The target is a coiled-coil protein from Legionella israelensis, possibly a single domain of it: MNKKTEPLINLLDADTHDNIIRLQQKLKGLKTEISVKLESLTKEHEEYKYLQQLAEEVDIAIQQIENLMNRPITDDEADTIYNNVPMEEFSKKIANRVKEISRLKEKF

The starting antibody Fv, numbered sequentially along each chain (H: marks heavy, L: light, and target residues have no prefix): VH: QVQLVQSGAEVKKPGASVKVSCKASGYRFTFHYIHWVRQAPGQGLEWMGTIHPRFRKANYAQKFQGRVSMTRDTSTSTVYMELSSLRYEDTAVYYCARLNIEPSSSSSNSYTLFIPYWGQGTLVTVSS VL: QSVLTQPASVSGSPGQSITISCTGTSSDIGRFDYISWYQQHPGKAPKLMIYEVTKRASGVSSRFSGSKSGNTASLTISGLQAEDEADYYCFSYLSVKNVVFGGGTKLTVL

Co-folded model of the target and the binder:
């Protein structure tokens, strides 16, 4: 009975879905770029620690989106989804974080 | 088990409208997007838009904005696509299709989207 | 609207292997695993064969495999059979309302 669920990502309106997917794409792209840069540096390099911290922040943001989007939603929850999950505020927070990380990465 | 059954073929004159139905069964209708894709004779597939049965607002490809309307009736698990101001180039087979969104096993993306379930298609012929 | 590039046609003999290419951008193919492949016989709806670049859909023969290199995805059909003669489409699904289609490839089995 309670095992019939779908992940939240299936229940988003198209604009919200598009925004979340684009943010996820950008974050995964940033992670790849940082990882490539780290491979070109030695651990003694001054920027190595900073890029390592930035990669961790990217990973945290990715995990936060995945945890929310994978949340199992029942039939009852689906009828009230916007009342239970403040998607607009979550989307804005992640977008701001992506912008901040992108600006910091550009200094390298 | 998942089935999408579409209404029958139609012949229309230029300037008319057509409304194609797509009845879904074998799954929870209000949990998945339905896409509409058309294919002119001898041509490739063309995305027209999508509707999620939980939302009134559909999303249309820019080419069809203003001429297409997608609606649904949750009591009958049916999605409708209406195309107005028909032209000869609107002659095509029209498909409804159910979108799947699943967690990705790839490190490159969190989710994958694909279309495993298609209706049988509805031929709409526009002729004088 | 961007388009994925496929050859207009490919051909092969029974028992051979053939490959159909699908070329796009880094955002459509190279950086992400968005590619799915669809088979369409005349008068029939498309049938999903491969999704997420390499995953076979349920009930699809292991003769069908998918891969990518750089900005080019590939569908490979080994042990070619007459029933494989069809049109093949690649799709890149970026989001619910953001999809990029290939123009299709006609496979002829000689």
């Amino acid at each position: 009975m309670n095992k019939k669920t779908e992940p939240l990502i299936n229940l988003l309106d198209a604009d919200t879905h598009d925004n979340i997917i684009r943010l996820q794409q950008k974050l995964k792209g940033l992670k790849t770029e940082i990882s490539v840069k780290l491979e070109s540096l030695t651990k003694e390099h001054e920027e190595y620690k900073y890029l390592q911290q930035l990669a961790e922040e990217v990973d945290i943001a990715i995990q936060q989106i995945e945890n929310l989007m994978n949340r199992p939603i029942t039939d009852d929850e689906a009828d009230t989804i916007y009342n239970n999950v403040p998607m607009e505020e979550f989307s804005k927070k992640i977008a701001n974080r992506v912008k901040e990380i992108s600006r910091l990465k550009e200094k390298f | 088990q998942v089935q999408l059954v579409q209404s029958g073929a139609e012949v229309k004159k230029p300037g008319a409208s057509v409304k194609v139905s797509c009845k879904a069964s074998g799954y929870r209708f209000t949990f998945h997007y339905i896409h509409w894709v058309r294919q002119a004779p001898g041509q490739g597939l063309e995305w027209m838009g999508t509707i999620h049965p939980r939302f009134r607002k559909a999303n249309y490809a820019q080419k069809f904005q203003g001429r297409v309307s997608m609606t649904r009736d949750t009591s009958t698990s049916t999605v409708y696509m209406e195309l107005s101001s028909l032209r000869y180039e609107d002659t095509a087979v029209y498909y409804c299709a159910r979108l799947n969104i699943e967690p990705s096993s790839s490190s490159s993306n969190s989710y994958t989207l694909f279309i495993p379930y298609w209706g049988q298609g509805t031929l709409v012929t526009v002729s004088s | 609207q961007s388009v994925l590039t496929q050859p207009a046609s490919v051909s092969g003999s029974p028992g051979q292997s053939i490959t159909i290419s699908c070329t796009g951008t880094s955002s459509d193919i190279g950086r992400f695993d968005y590619i799915s492949w669809y088979q369409q016989h005349p008068g029939k709806a498309p049938k999903l064969m491969i999704y997420e670049v390499t995953k076979r859909a349920s009930g699809v023969s292991s003769r069908f495999s998918g891969s990518k290199s750089g900005n080019t995805a590939s569908l490979t059909i080994s042990g070619l059979q007459a029933e494989d003669e069809a049109d093949y489409y690649c799709f890149s699904y970026l989001s619910v309302k953001n999809v990029v289609f290939g123009g299709g490839t006609k496979l002829t089995v000689l």

All structures and binding effects here are computed estimates that experiments would have to confirm.

## Variant 1: CDR-H3

H:P103V, H:N109S and H:Y111F are evaluated together, and the result is predicted to bind more tightly than the starting design. H:P103 only grazes N70, whereas valine rests against E66, M69 and N70 on a target helix. H:F111 gives up the tyrosine's contact and hydrogen bond with N70, keeps I9, Q24 and M69, and adds I20 and I21. Such a largely nonpolar patch plausibly suits a ring without a hydroxyl. H:S109 makes only light contacts. The gain cannot be assigned to any one substitution, and all three pass into the template, the best design so far.

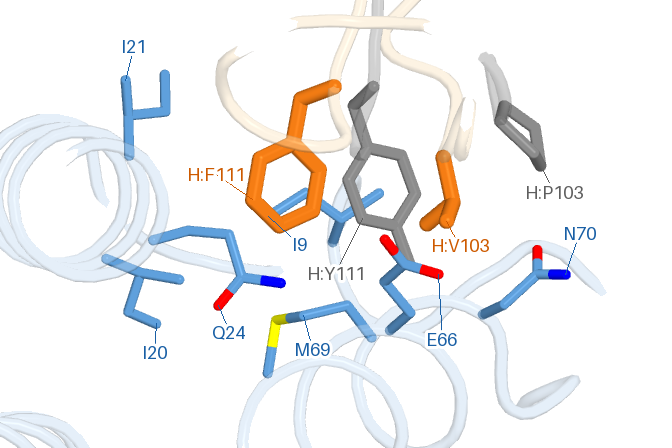
H:Y111F and H:P103V near target I9, I20, I21, Q24, E66, M69 and N70, with old side chains gray, new ones orange and target residues blue. Dashes in these pictures mark polar contacts in a single prediction; the description keeps to bonds found in a majority of the models.

## Variant 2: CDR-H2

The predicted affinity conferred by H:F55Y about equals that of the template. Both rings lie along the target loop at L11, L12 and D13. Tyrosine adds hydrogen bonds to S91 and the backbone of L11 and D13, and trades contact with Y82 for M87. The new bonds may only repay the cost of taking the hydroxyl out of water. The template keeps H:F55.

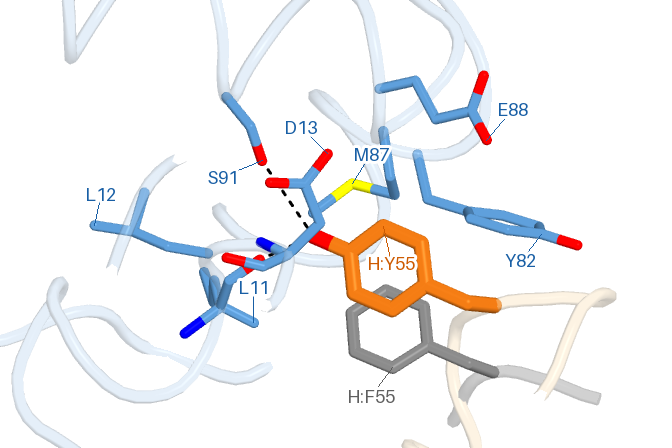
H:F55Y beside target L11, L12, D13, Y82, M87 and S91.

## Variant 3: CDR-H1 and CDR-H3

On this prediction, H:H32N, H:S109N and H:I115T would make binding much weaker. H:H32 hydrogen-bonds to E6, while the shorter asparagine merely brushes it. Position H:109 returns to its starting residue and stays loosely engaged, and H:115 has no steady target contact in either form. Losing the E6 bond is the most visible explanation, though an indirect effect of H:I115T on loop shape is possible. None is kept.

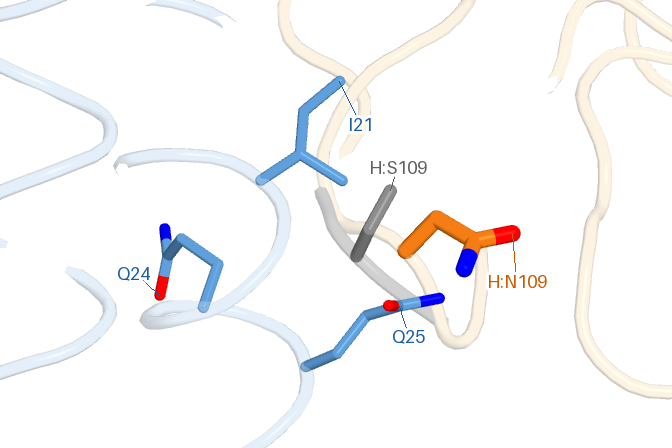
H:S109N near target I21, Q24 and Q25.

## Variant 4: CDR-H1, CDR-H3 and CDR-L1

Combining H:F31V, H:V103Q and L:Y34F is expected to give a worse binder than the template. H:V31 still meets E6 and L11 but no longer reaches D75 and A78. The polar H:Q103 retains N70 and loses E66 and M69, while L:34 contacts I21 with either ring. Hydrogen bonds from H:H32 to E6 and from H:S110 to K28 also disappear. With losses spread across several sites, no single cause stands out. The template is unchanged.

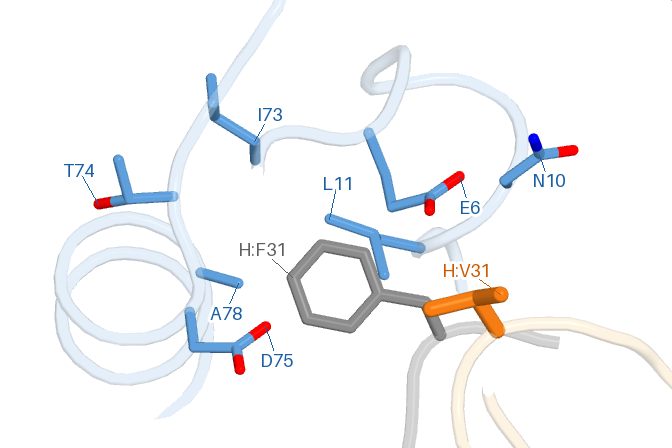
H:F31V among target E6, L11, D75 and A78.

## Variant 5: CDR-H2 and CDR-H3

The H:H52K and H:F111G variant is predicted to show far weaker binding than the template. It yields no reliable binding mode, so only the old contacts can be read. H:H52 hydrogen-bonds to the backbone of N10, a geometry that a long, flexible lysine may not reproduce. Glycine removes the ring that covers I9, I20, I21, Q24 and M69, and may also loosen the loop. Both substitutions are dropped.

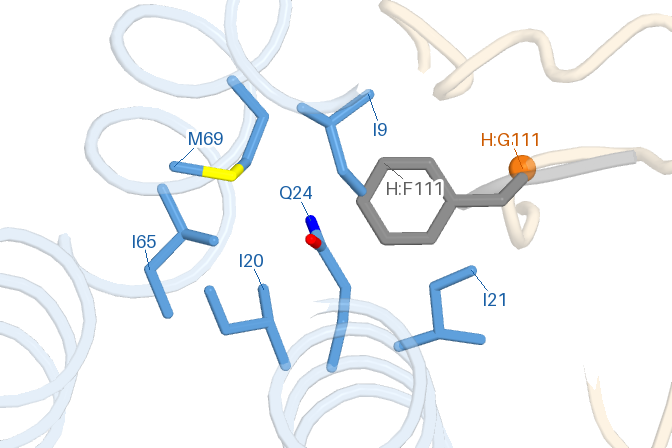
The site of H:F111G, with target I9, I20, I21, Q24 and M69.

## Variant 6: CDR-H3 and CDR-L3

Next come H:S108T, H:F111L and L:K97G, and the resulting design is modelled as a much looser binder than the template. Leucine holds I9 and I21 but loses I20, Q24 and M69, suggesting that this patch needs a broad side chain as well as a nonpolar one. L:G97 forfeits the lysine's salt bridge with D15 and its contact with A14, and nearby L:S95 lets go of D18. Position H:108 is peripheral before and after. Either larger loss could drive the result, and the template stands.

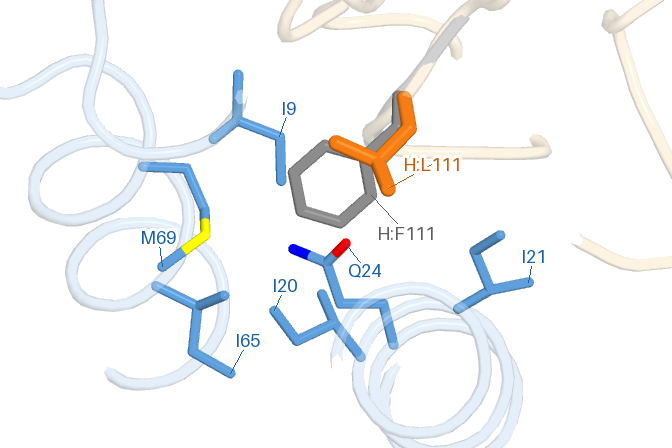
H:F111L facing target I9, I20, I21, Q24 and M69.

## Variant 7: CDR-H1

The computed affinity with H:F31S roughly matches that of the template. Serine keeps E6 but gives up L11, D75 and A78, and L:S95 loses its packing against D18. The contacts do not explain why this costs so little. Because the substitution is made alone, it shows that the ring is dispensable in this modelled setting, and makes H:F31V a less likely sole cause in variant 4. With no gain, H:F31 stays.

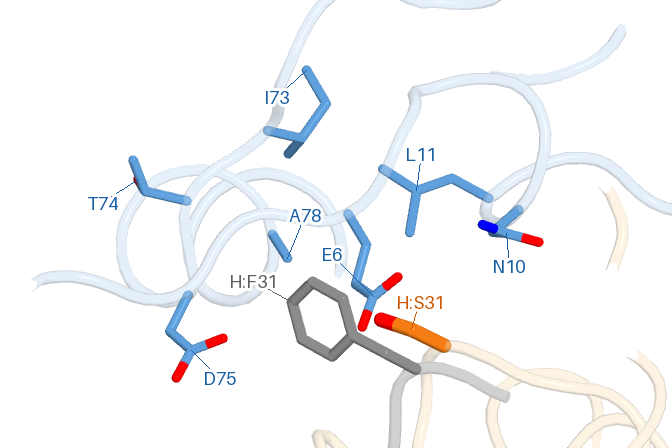
H:F31S near target E6, L11, D75 and A78.

## Variant 8: CDR-H1 and CDR-L1

By this prediction, H:R28T, H:F31V and L:R31L would weaken binding greatly. H:R28 forms a salt bridge with D75 while lying against the like-charged K4, and threonine scarcely reaches either. H:V31 again loses D75 and A78. L:R31 hydrogen-bonds to Q25 through both backbone and side chain, whereas leucine makes no lasting contact. The H:H32 bond to E6 and the L:Y34 contact with I21 go too. The damage may be cumulative, and nothing is carried forward.

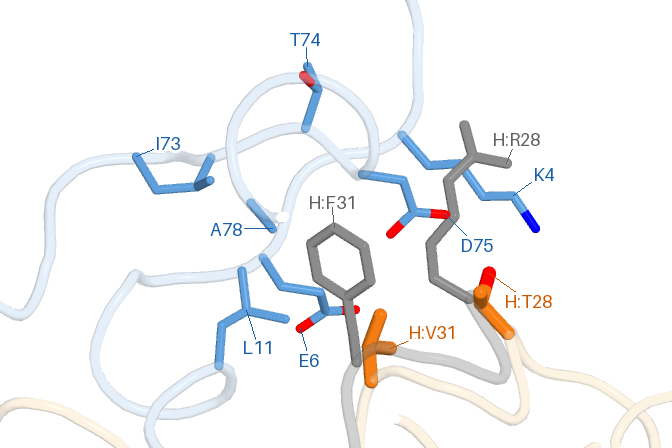
H:F31V and H:R28T near target K4, E6, L11, D75 and A78.

## Variant 9: CDR-H1 and CDR-L3

H:R28L paired with L:V96I is computed to make a better binder than the template. Leucine surrenders the D75 salt bridge but lies along K4, T5 and E6, and no longer places a positive charge beside K4. Packing with less repulsion may outweigh the ion pair, whose loss is therefore unlikely to explain variant 8 alone. L:I96 meets A14 and H17 as valine does, with slightly more nonpolar bulk. Their separate contributions are unknown, and both join the template.

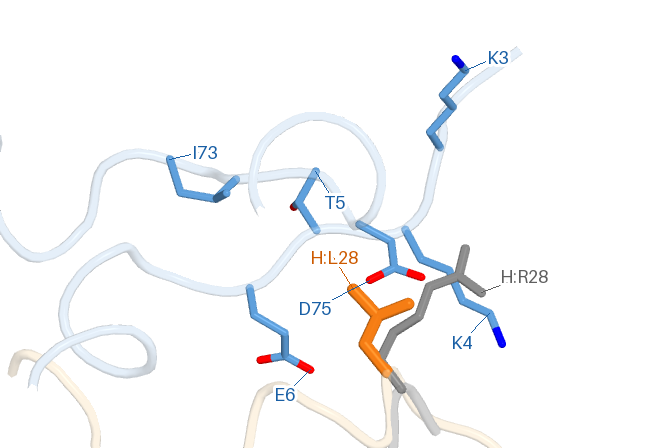
H:R28L beside target K4, T5, E6 and D75.

## Variant 10: CDR-H1 and CDR-H3

A variant carrying H:F31G and H:S110A is expected to bind far more weakly than the template. Glycine loses the ring's contacts with I73, T74, D75 and A78 and only skims E6, N10 and L11. Alanine still touches Q24 but cannot make the serine's hydrogen bonds to Q24, K28 and E66, and H:S105 loses its bonds to K28 and E66 as well. Since H:31 tolerated serine earlier, this polar network is the likelier cause, although glycine's flexibility could contribute. Neither is adopted.

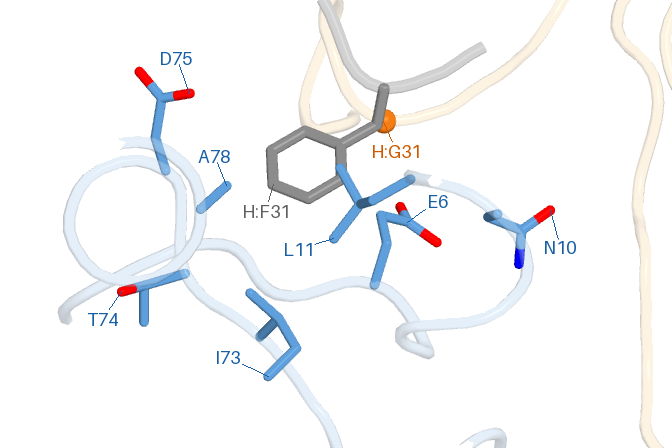
H:F31G with target E6, N10, L11, I73, T74, D75 and A78.

## Variant 11: CDR-H2 and CDR-H3

Here H:R54F, H:S110P and H:L113I are tested, and the design is predicted to be a far looser binder than the template. No dependable complex emerges. Phenylalanine cannot replace the salt bridges from H:R54 to D75 and D79. Proline removes the H:S110 hydroxyl and constrains the backbone, while isoleucine reshapes a side chain that rests on H17. Any of these could contribute, and all are discarded.

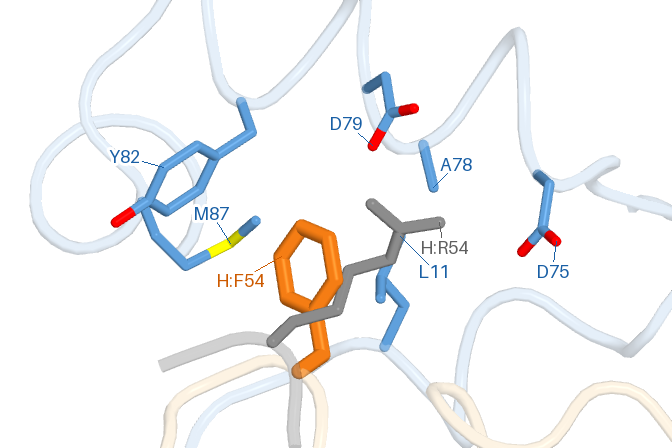
The site of H:R54F, with target D75, A78 and D79.

## Variant 12: CDR-H3

The predicted affinity conferred by H:L113F exceeds that of the template. Leucine contacts H17, whereas phenylalanine settles against I21, which H:F111 also covers. L:Y93 now hydrogen-bonds to H17, and the backbones of L:I96 and H:I101 bond to D18 and N10 respectively. Some CDR-H1 packing is lost, including that of H:L28 with T5 and E6. This lone substitution earns the credit, perhaps because the ring fits the helix's nonpolar face and lets neighboring loops seat better. It enters the template.

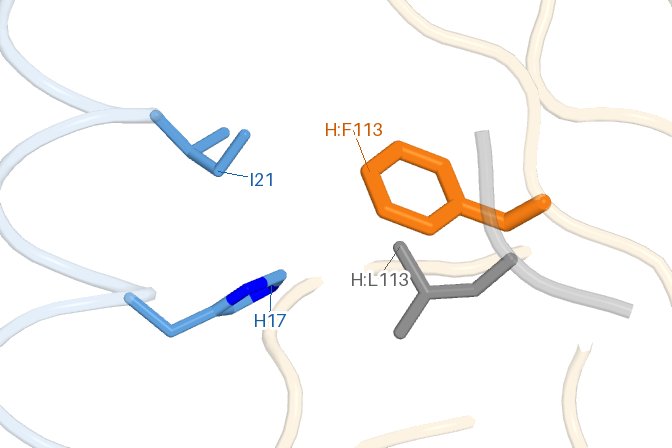
H:L113F beside target H17 and I21.

## Variant 13: CDR-H1 and CDR-L1

As modelled, H:L28R and L:R31F would make binding weaker. The restored H:R28 regains the D75 salt bridge and a hydrogen bond to the K4 backbone. L:R31 only grazes Q25 and G29 in this template, and L:F31 bonds to K28 through its backbone. These added bonds do not explain the decline. Returning a positive charge beside K4 would fit variant 9, but the light-chain substitution could equally be responsible. The template is retained.

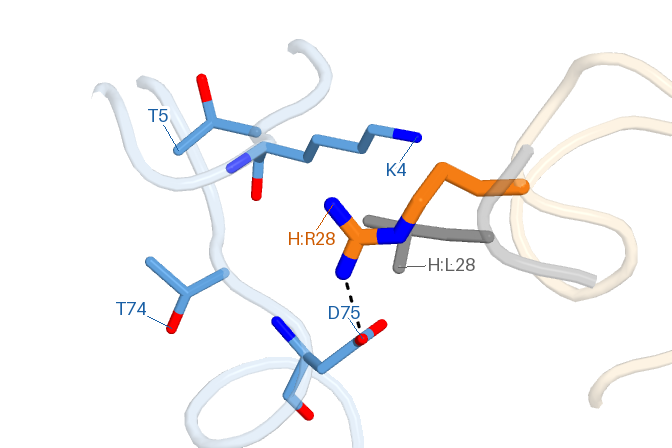
H:L28R near target K4, T5, T74 and D75.

## Variant 14: CDR-H3

H:I101H together with H:S107D is expected to give a much worse binder than the template. Histidine preserves the isoleucine's contact with I9 and its backbone bond to N10, and adds H17. H:D107, like the serine, only brushes K28 and forms no salt bridge. The contacts leave the drop unexplained, though confining a polar ring against I9 may be costly. Neither substitution is kept.

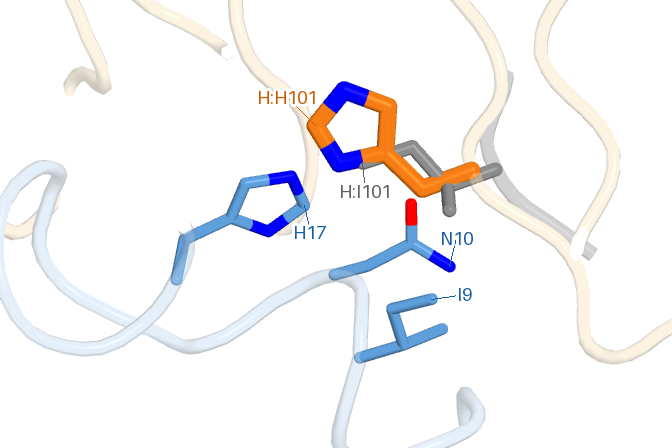
H:I101H among target I9, N10 and H17.

## The final design

The best design is variant 12, predicted to bind far better than the start and modelled with a confident interface. It carries H:R28L, H:P103V, H:N109S, H:Y111F, H:L113F and L:V96I.

Its sequence is: VH: QVQLVQSGAEVKKPGASVKVSCKASGYLFTFHYIHWVRQAPGQGLEWMGTIHPRFRKANYAQKFQGRVSMTRDTSTSTVYMELSSLRYEDTAVYYCARLNIEVSSSSSSSFTFFIPYWGQGTLVTVSS VL: QSVLTQPASVSGSPGQSITISCTGTSSDIGRFDYISWYQQHPGKAPKLMIYEVTKRASGVSSRFSGSKSGNTASLTISGLQAEDEADYYCFSYLSIKNVVFGGGTKLTVL

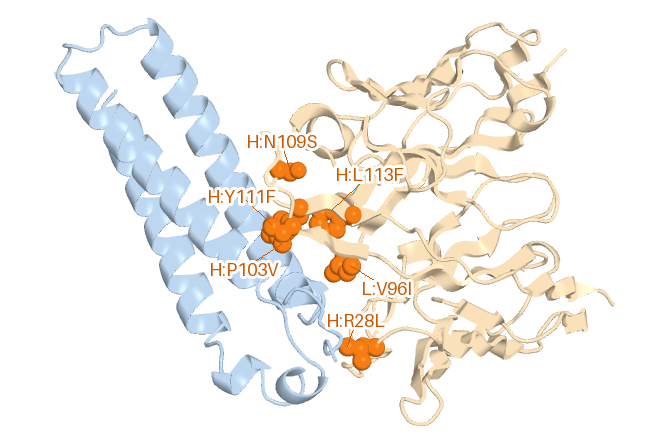
The whole final complex, with the target pale blue, the binder pale orange and side chains that differ from the start as orange spheres.

## What this target wants

The predictions favor nonpolar CDR-H3 side chains over the target's helical surface: phenylalanines at H:111 and H:113 around I21, isoleucine at H:101 against I9, and valine at H:103 against M69. Leucine at H:28 beside K4 and isoleucine at L:96 over A14 and H17 are favored as a pair. Only H:L113F is shown to help on its own.

They also favor keeping the polar partners around this core: H:H32 for E6, H:H52 for the N10 backbone, H:S110 for Q24 and E66, and positive charges at H:R54 for D79 and L:K97 for D15. Each was replaced only in combination, so its individual weight is uncertain. There is more freedom at H:55, which accepts tyrosine, and H:31, which accepts serine.

The modelled results argue against shrinking H:111, removing the H:110 hydroxyl, or putting polar residues at H:101 and H:103, again on evidence from combined substitutions. They also warn against judging a design by its bonds alone, since an added hydrogen bond or salt bridge need not improve predicted binding.